Antibody Fv changes at the interface with YceD

The starting design was an antibody Fv modelled against the large ribosomal RNA subunit accumulation protein YceD from Oxalobacteraceae, possibly one domain of it. All structures were computed, and each effect on binding reflects a prediction model's view of the interface, not a measurement.

Target sequence: MDAVLDDPGEFCRKNQQREGRVKVADLERLSVVCASKSGELQWAVTGRISPSGHSQLDLTVKGRIDLICQRCLEAFSFDLDSRAAIILAGSEEAADEIEDALDDDDPTEVIVGGEKIDILVLVEDEVLLTIPLSPRHDICPDTSRLVFGEKRESPFAVLKNLKTDGNKKN

Starting design: VH: DVKLQESGGGSVKLGGSLKLSCVVSGFIGSFILDSWVRQTPEKRLELVAVIQKKGGQTYYPDNVKGRFTISRDNAENTLYLQMSSLKSEDTALYYCARGELPLNLEIYWGQGTSVTVSS VL: DIQLTQSPASLAVSLGQRATISCRASQSVNRNDYSLLHWYQHKPGQPPKLLIKYASELESGVPARFSGSGSGTDFTLNIHPVEEEDTATYYCQHLFLYFETFGGGTKLEIK

Backbone model:
Amino acid sequence: MDAVLDDPGEFCRKNQQREGRVKVADLERLSVVCASKSGELQWAVTGRISPSGHSQLDLTVKGRIDLICQRCLEAFSFDLDSRAAIILAGSEEAADEIEDALDDDDPTEVIVGGEKIDILVLVEDEVLLTIPLSPRHDICPDTSRLVFGEKRESPFAVLKNLKTDGNKKN
Amino acid sequence: DVKLQESGGGSVKLGGSLKLSCVVSGFIGSFILDSWVRQTPEKRLELVAVIQKKGGQTYYPDNVKGRFTISRDNAENTLYLQMSSLKSEDTALYYCARGELPLNLEIYWGQGTSVTVSS
Amino acid sequence: DIQLTQSPASLAVSLGQRATISCRASQSVNRNDYSLLHWYQHKPGQPPKLLIKYASELESGVPARFSGSGSGTDFTLNIHPVEEEDTATYYCQHLFLYFETFGGGTKLEIK
Repeated sequence: MDAVLDDPGEFCRKNQQREGRVKVADLERLSVVCASKSGELQWAVTGRISPSGHSQLDLTVKGRIDLICQRCLEAFSFDLDSRAAIILAGSEEAADEIEDALDDDDPTEVIVGGEKIDILVLVEDEVLLTIPLSPRHDICPDTSRLVFGEKRESPFAVLKNLKTDGNKKN
Repeated sequence: DVKLQESGGGSVKLGGSLKLSCVVSGFIGSFILDSWVRQTPEKRLELVAVIQKKGGQTYYPDNVKGRFTISRDNAENTLYLQMSSLKSEDTALYYCARGELPLNLEIYWGQGTSVTVSS
Repeated sequence: DIQLTQSPASLAVSLGQRATISCRASQSVNRNDYSLLHWYQHKPGQPPKLLIKYASELESGVPARFSGSGSGTDFTLNIHPVEEEDTATYYCQHLFLYFETFGGGTKLEIK
């Protein structure tokens, strides 16, 4: 699948669609934060003209990635089903004007579009925006069993888990 | 050019309150996290608060949690830090910064605004 | 949490010579193929400036006389040749998601 839009304006004017898949291993920024490079994401993008007359991309990203629990430091699976609305501006000045006109609670993104758009950059950005600031299991596994046999439990590991737990209470 | 400009610093008594502002101009492209970082008189750099653009999730270190609140006004492209119950250890030069997920690398920094907490 | 220890606390170097600054992490900062250790320059009256990311990647617009090396727990920033404008305090930083730690800083002076 070609993930590059050579003419994003035309893509939006013609209401075109593209879809594809990408491996986590091929997304460098995402790979830094994931517990492993395993996994694959499905993406779809649709072009349209917004009610205000702007070129807009509607992006969806679905899949599963491995994250590191910030409480117990063990891997867990994180499900993604995310959507983004992205307005393409012709200049920095236009982008600022469009953002100023959006309601404060409007999640629509505004970017300055060039001649070409790399959809995989948008996909990676959306996934990174979706990751919680402090990812955690709902219920952590017992870390004392990581000491092979009868080995003693580390008091430091227990204290570390307690310190990170407070960030999940929103 | 991206520019961040802090304001609202000044002198305040112990237990007092102060609100810092950070206006962003010339922003281009996606940003993911905004933060406040302070430089203590001992020249240490410390994270103070983080806000995620999408969803508005926030994080505070224990030493300011419950006393400081970070917020954003997206229409005005302005970041705020509401500080209350100020202590002498809050005396610092406060910077706003903008970084990319997942690393929260502070690529864009303001000039800083000074906060002095005195008895 | 990860602690970063910088050495030396201050350093005086002659023009044209090499400045070497060390940063040691209390535990490995490697993740997958990356070392999550970065370097900042801070000059009085200016905001901090990112110099090196991921231990060794030079940030755009930063002169090639700056270089970084290391992995795991031991990291080094080198400046060669040292120029007058390099007078500053240098910080190493570890950052993962919102967990952020800076080293104590190293003040570089030109003698």

Numbering runs sequentially along each chain. Antibody residues carry VH or VL, and unlabelled residues belong to the target.

CDR-H1 and CDR-H2 lay along a target helix and the following loop, touching Leu129 and Leu133, with VH Lys54 salt-bridged to Glu126. CDR-H3 spanned Leu128 and another helix bearing Arg29, Val32 and Val33. CDR-L1 gathered around Val32, while CDR-L3 reached from Val33 to Pro135. Each trial was compared with the best design so far, called the reference.

1. Binding was evaluated for VH P102D, which was predicted to help. VH Pro102 in CDR-H3 had rested against Arg29, Val33 and Leu128, whereas the aspartate kept no stable contact. The pose shifted, giving hydrogen bonds from the VH Leu101 backbone to Arg29 and from VH Ser30 to Glu109, though VH Gln52 lost one to Leu129. Removing proline's constraint may have let the loop settle differently. This became the reference.

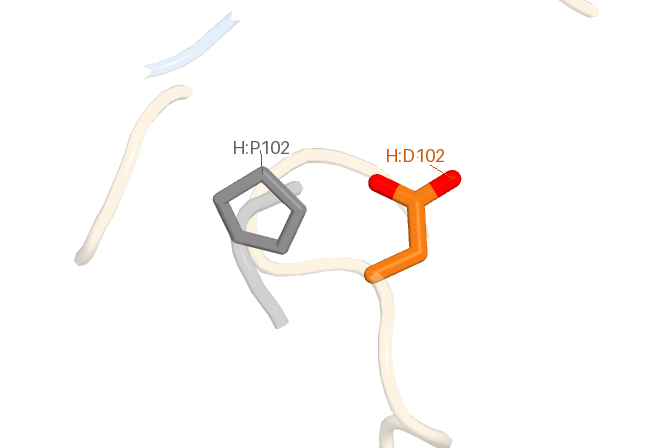
VH P102D, with the old binder laid onto the new pose and no target residue near enough to draw; close-ups show old side chains gray, new ones orange and target residues blue. Throughout, dashed lines are the polar contacts of just the one model drawn; a bond that most other predictions lack is treated as absent in the text.

2. Think of VH S30R as a predicted upgrade to binding. The CDR-H1 serine had hydrogen-bonded to Glu109. In a shifted pose, arginine formed salt bridges with both Glu109 and Glu126 and lay against Ile111 and Leu129, while VH Lys53 gave up its bridge to Glu109. A long side chain with a positive tip probably suited this mix of greasy and acidic surface. The change was carried forward.

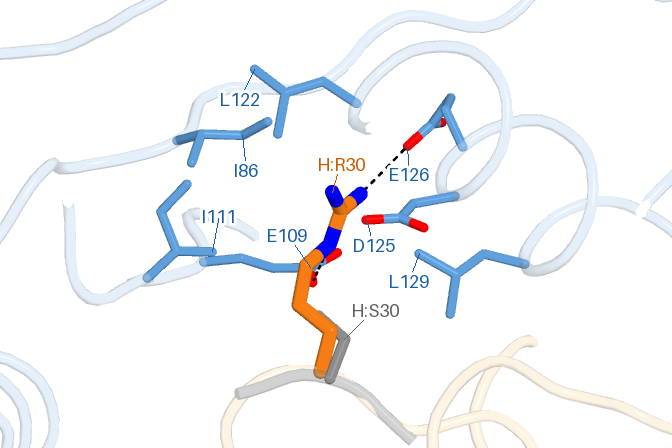
VH S30R among Glu109, Ile111, Glu126 and Leu129.

3. The modelled interaction between the target and the VL S28T variant was essentially unaffected. The CDR-L1 serine had touched Lys160 and made a backbone hydrogen bond with it, while threonine held no lasting contact. That link to the target's tail apparently mattered little, and the reference stayed.

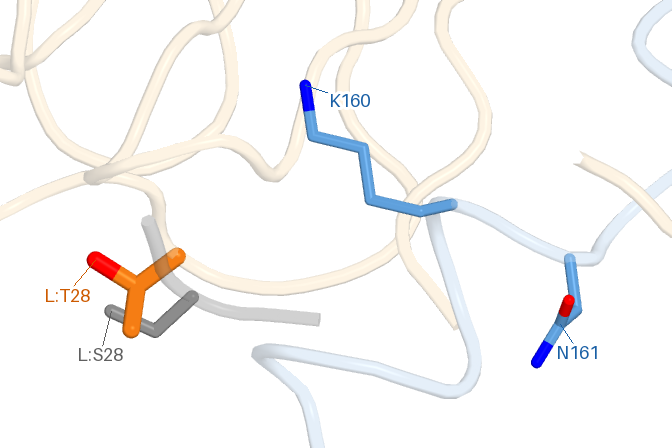
VL S28T near Lys160 and Asn161.

4. Swapped into the reference, VH F27W did not appreciably alter predicted binding. The CDR-H1 phenylalanine had contacted Glu92, Ala95, Ile111 and Val112. Tryptophan kept the first two and traded the others for Asp96 and Val110, and VH Arg30 added a salt bridge to Asp125. The larger ring seemed to exchange contacts without net gain, so it was not kept.

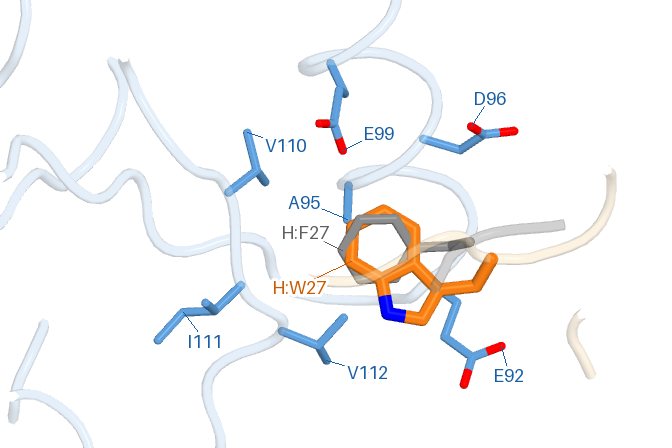
VH F27W with Glu92, Ala95, Asp96, Val110, Ile111 and Val112.

5. With VH T58P applied, contact with the target was expected to weaken. Both threonine and proline only grazed Leu133 from CDR-H2, but neighbouring VH Gln57 lost its packing and backbone hydrogen bond there. VL Arg31 also lost a hydrogen bond to Val32. Proline restricts the backbone and lacks an amide hydrogen, so it may have disturbed its neighbour's placement. The reference stood.

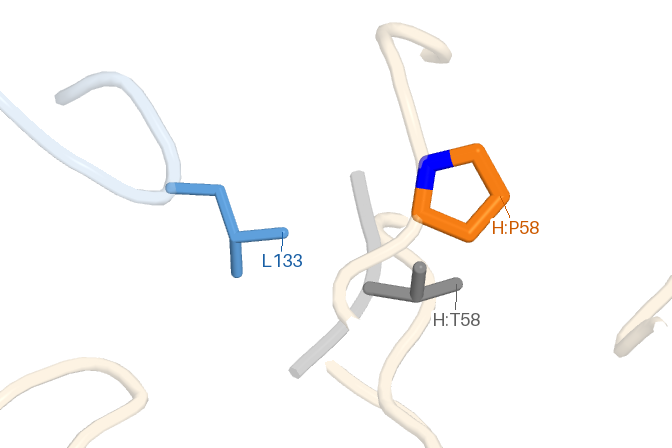
VH T58P beside Leu133.

6. Model output for VH T58I: roughly unaltered binding. Isoleucine, like threonine, hardly reached Leu133, although the pose moved and VH Val50 came against that residue. Taken with the proline result, this suggested that backbone geometry mattered more here than side-chain polarity. Threonine was retained.

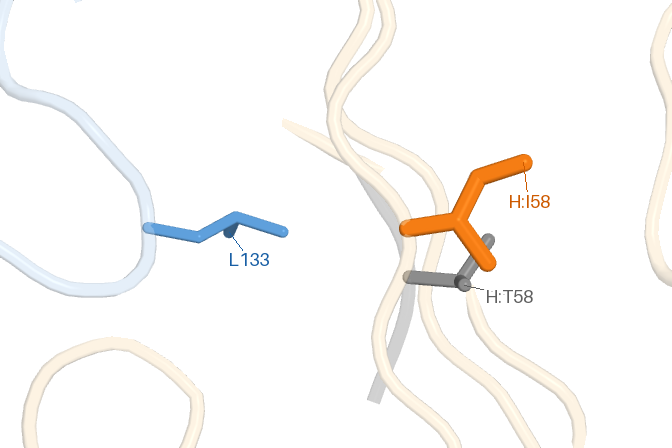
VH T58I next to Leu133.

7. Binding was evaluated for VH F31V + VH K54Y + VL F99L, which together were predicted to help. VH Phe31 had only brushed Leu129, but in the shifted pose the smaller valine nestled against it and Asp125. VH Tyr54 surrendered the lysine's bonds to Glu126 and Thr130, instead hydrogen-bonding to Glu99 and the Val110 backbone while lying on Glu109 and Leu129. In CDR-L3, VL Leu99 touched Ser134 in place of Gln70, Ser154 and Pro155. VH Arg30 also gained a hydrogen bond to the Leu122 backbone. A closer fit around Leu129 was a plausible cause, but no single change could be credited. All three entered the reference.

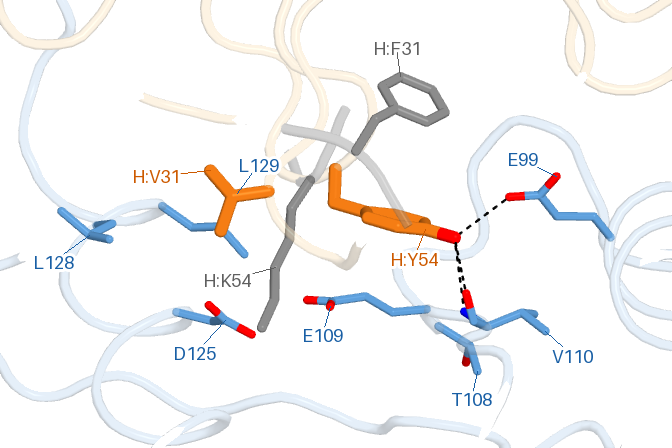
VH K54Y and VH F31V near Glu99, Glu109, Val110, Asp125 and Leu129, with the old binder laid onto the new pose.

8. Think of VH Y54R + VH L103I + VL L36Y as a large downgrade to predicted binding. VH Arg54 bridged Glu109 and Glu126 but lacked the tyrosine's hydrogen bonds. VH Leu103 had leaned on Glu28 and Arg29, whereas isoleucine scarcely met Arg29. VL Tyr36 replaced packing on Val32 with a hydrogen bond to its backbone. As the pose moved, VH Arg30 lost Ile86 and Leu122, and VH Val31 lost Asp125. The new salt bridges, to acids VH Arg30 had already engaged, apparently could not offset the combined losses. The set was dropped.

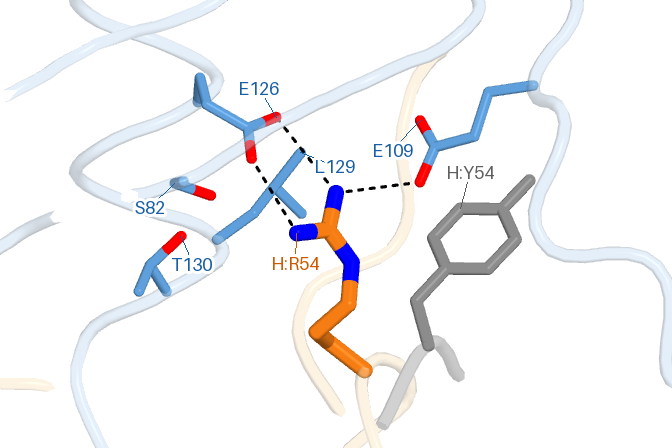
VH Y54R near Glu109, Glu126 and Leu129, with the old binder laid onto the new pose.

9. The predicted interaction between the target and the VH L103T variant suffered. Threonine lost the leucine's contacts with Glu28 and Arg29 and made no persistent ones, although VH Asp102 now touched Arg29. Threonine and isoleucine both branch close to the backbone, so perhaps neither had leucine's reach toward this helix. Leucine stayed.

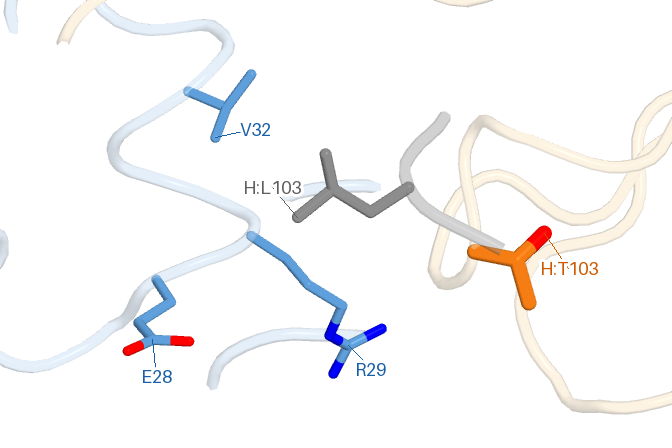
VH L103T with Glu28, Arg29 and Val32.

10. Swapped into the reference, VH Y54G + VH L101V + VL L97I severely impaired modelled binding. Glycine kept none of VH Tyr54's contacts. VH Val101 only skimmed Val33 and Leu128, where leucine had sat firmly on Leu128. VL Ile97 held Val33 and Pro135 but lost Ile131. Each position gave up packing, so the losses may have added up, with their individual shares unknown. None was kept.

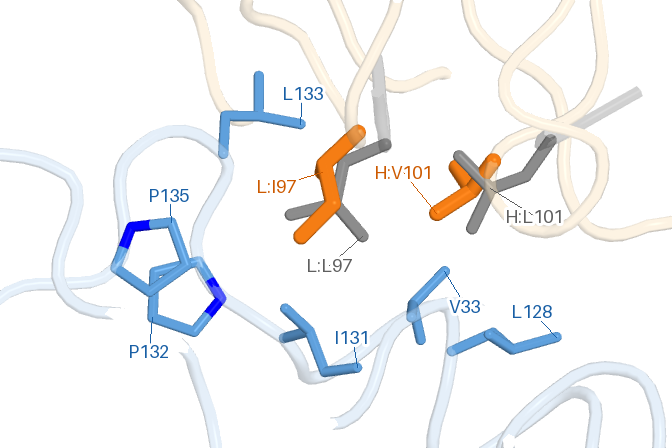
VL L97I and VH L101V around Val33, Leu128, Ile131 and Pro135.

11. With VH Y54K + VH Y59L + VL L97F applied, binding was expected to weaken. VH Lys54 recovered the Glu126 salt bridge at the cost of the tyrosine's hydrogen bonds. VH Leu59 kept Leu133 but lost Ser134, and VL Phe97 kept Val33 and Ile131 but lost Pro135. The pose shifted, and VH Arg30 and VH Val31 shed the same contacts as in trial 8. This hinted that VH Tyr54 supported their placement better than a basic residue, though neither trial isolated it. The reference held.

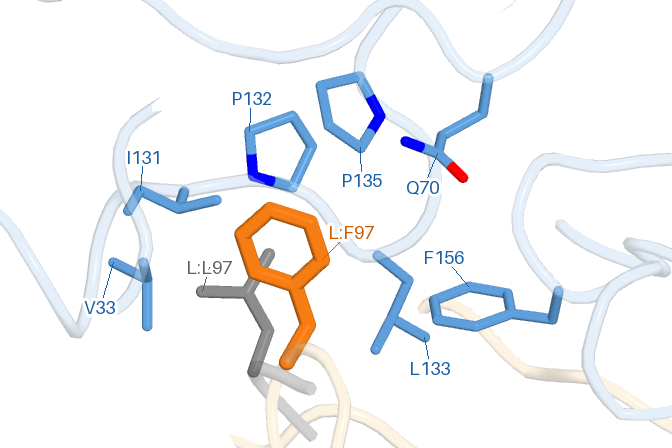
VL L97F with Val33, Ile131 and Pro135.

12. Model output for VH Y59Q: impaired binding. The CDR-H2 tyrosine had covered Leu133 and Ser134, but glutamine, like leucine before it, reached only Leu133. VL Leu99 also lost Ser134. A broad ring probably covered this target loop better than either smaller side chain, and tyrosine remained.

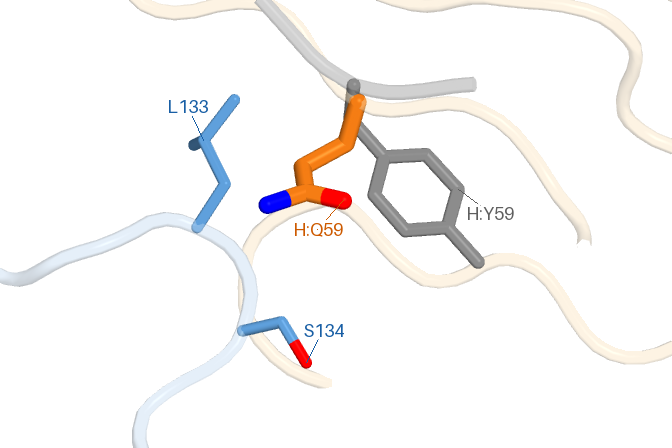
VH Y59Q beside Leu133 and Ser134.

13. Binding was evaluated for VH Q57E + VL R31S + VL F96L, which were jointly predicted to hurt it. VH Gln57 had hydrogen-bonded to the backbone of Leu129, Ile131 and Leu133. Glutamate touched Pro132 but kept only the Leu133 bond, plausibly because a carboxylate cannot donate to backbone carbonyls. VL Ser31 preserved the arginine's hydrogen bonds to Val32 and Cys34 but not its packing on Val32 and Ile68. VL Leu96 stayed on Val33 and exchanged Gln70 for Ile68. Any of these could have contributed, and none was carried forward.

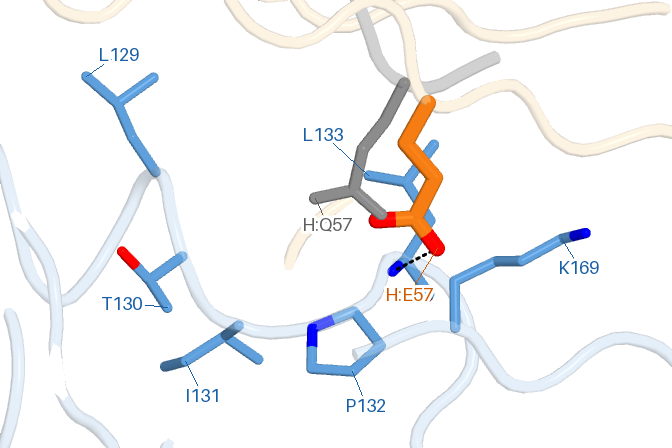
VH Q57E along Leu129, Ile131, Pro132 and Leu133.

14. Think of VH D102E as a predicted downgrade. Aspartate had been at the edge of contact with Arg29, and the longer glutamate settled against it without a salt bridge. The pose shifted, VH Gln52 lost its hydrogen bond to Leu129, and CDR-L1 lost contacts with Ile68 and Leu73. As with proline, more direct contact here accompanied a poorer prediction, perhaps because the overall seating mattered more. Aspartate was retained.

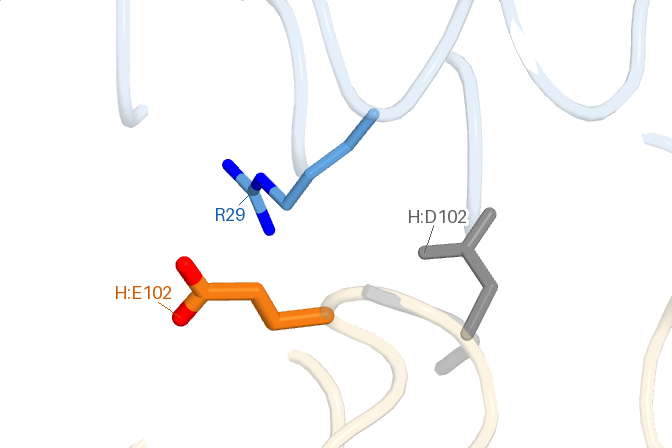
VH D102E near Arg29, with the old binder laid onto the new pose.

The best design overall came from trial 7 and carried VH S30R + VH F31V + VH K54Y + VH P102D + VL F99L. Its predicted binding was far better than the starting design's, and its interface was modelled with confidence.

Final design: VH: DVKLQESGGGSVKLGGSLKLSCVVSGFIGRVILDSWVRQTPEKRLELVAVIQKYGGQTYYPDNVKGRFTISRDNAENTLYLQMSSLKSEDTALYYCARGELDLNLEIYWGQGTSVTVSS VL: DIQLTQSPASLAVSLGQRATISCRASQSVNRNDYSLLHWYQHKPGQPPKLLIKYASELESGVPARFSGSGSGTDFTLNIHPVEEEDTATYYCQHLFLYLETFGGGTKLEIK

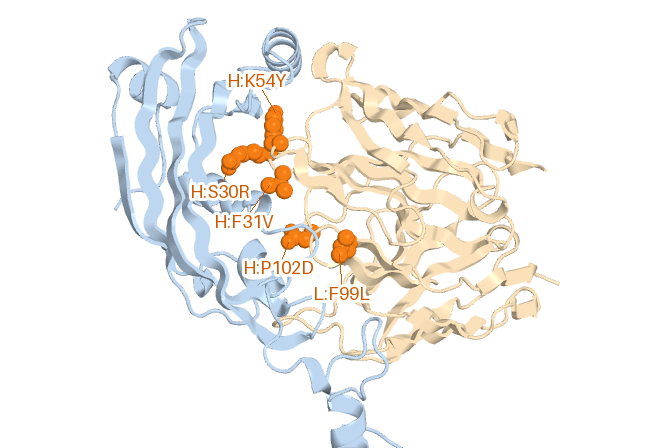
The whole final complex, with the target pale blue, the binder pale orange and side chains that differ from the start as orange spheres.

For this target, the predictions favored a long, positive VH Arg30 lying across Ile111 and Leu129 and pairing with Glu109 and Glu126. Beside it they favored compact VH Val31 and aromatic, hydrogen-bonding VH Tyr54, although these arrived together with VL Leu99. Along the stretch from Leu129 to Ser134, the preferred design offered amides to the target backbone through VH Gln52 and VH Gln57, plus the ring of VH Tyr59.

The helical surface from Glu28 to Val33, with nearby Leu128, was met by leucines at VH 101, VH 103, VL 36 and VL 97, and by VL Arg31. Of these, only VH Leu103 was tested alone. At VH 102, the predictions preferred a short aspartate that made little contact.

They argued against proline at VH 58, threonine at VH 103, glutamine at VH 59 and glutamate at VH 102. Less certainly, since these came in groups, they also disfavored replacing VH Tyr54 with a basic residue or glycine, making VH 57 acidic, or swapping the contacting leucines for valine or isoleucine.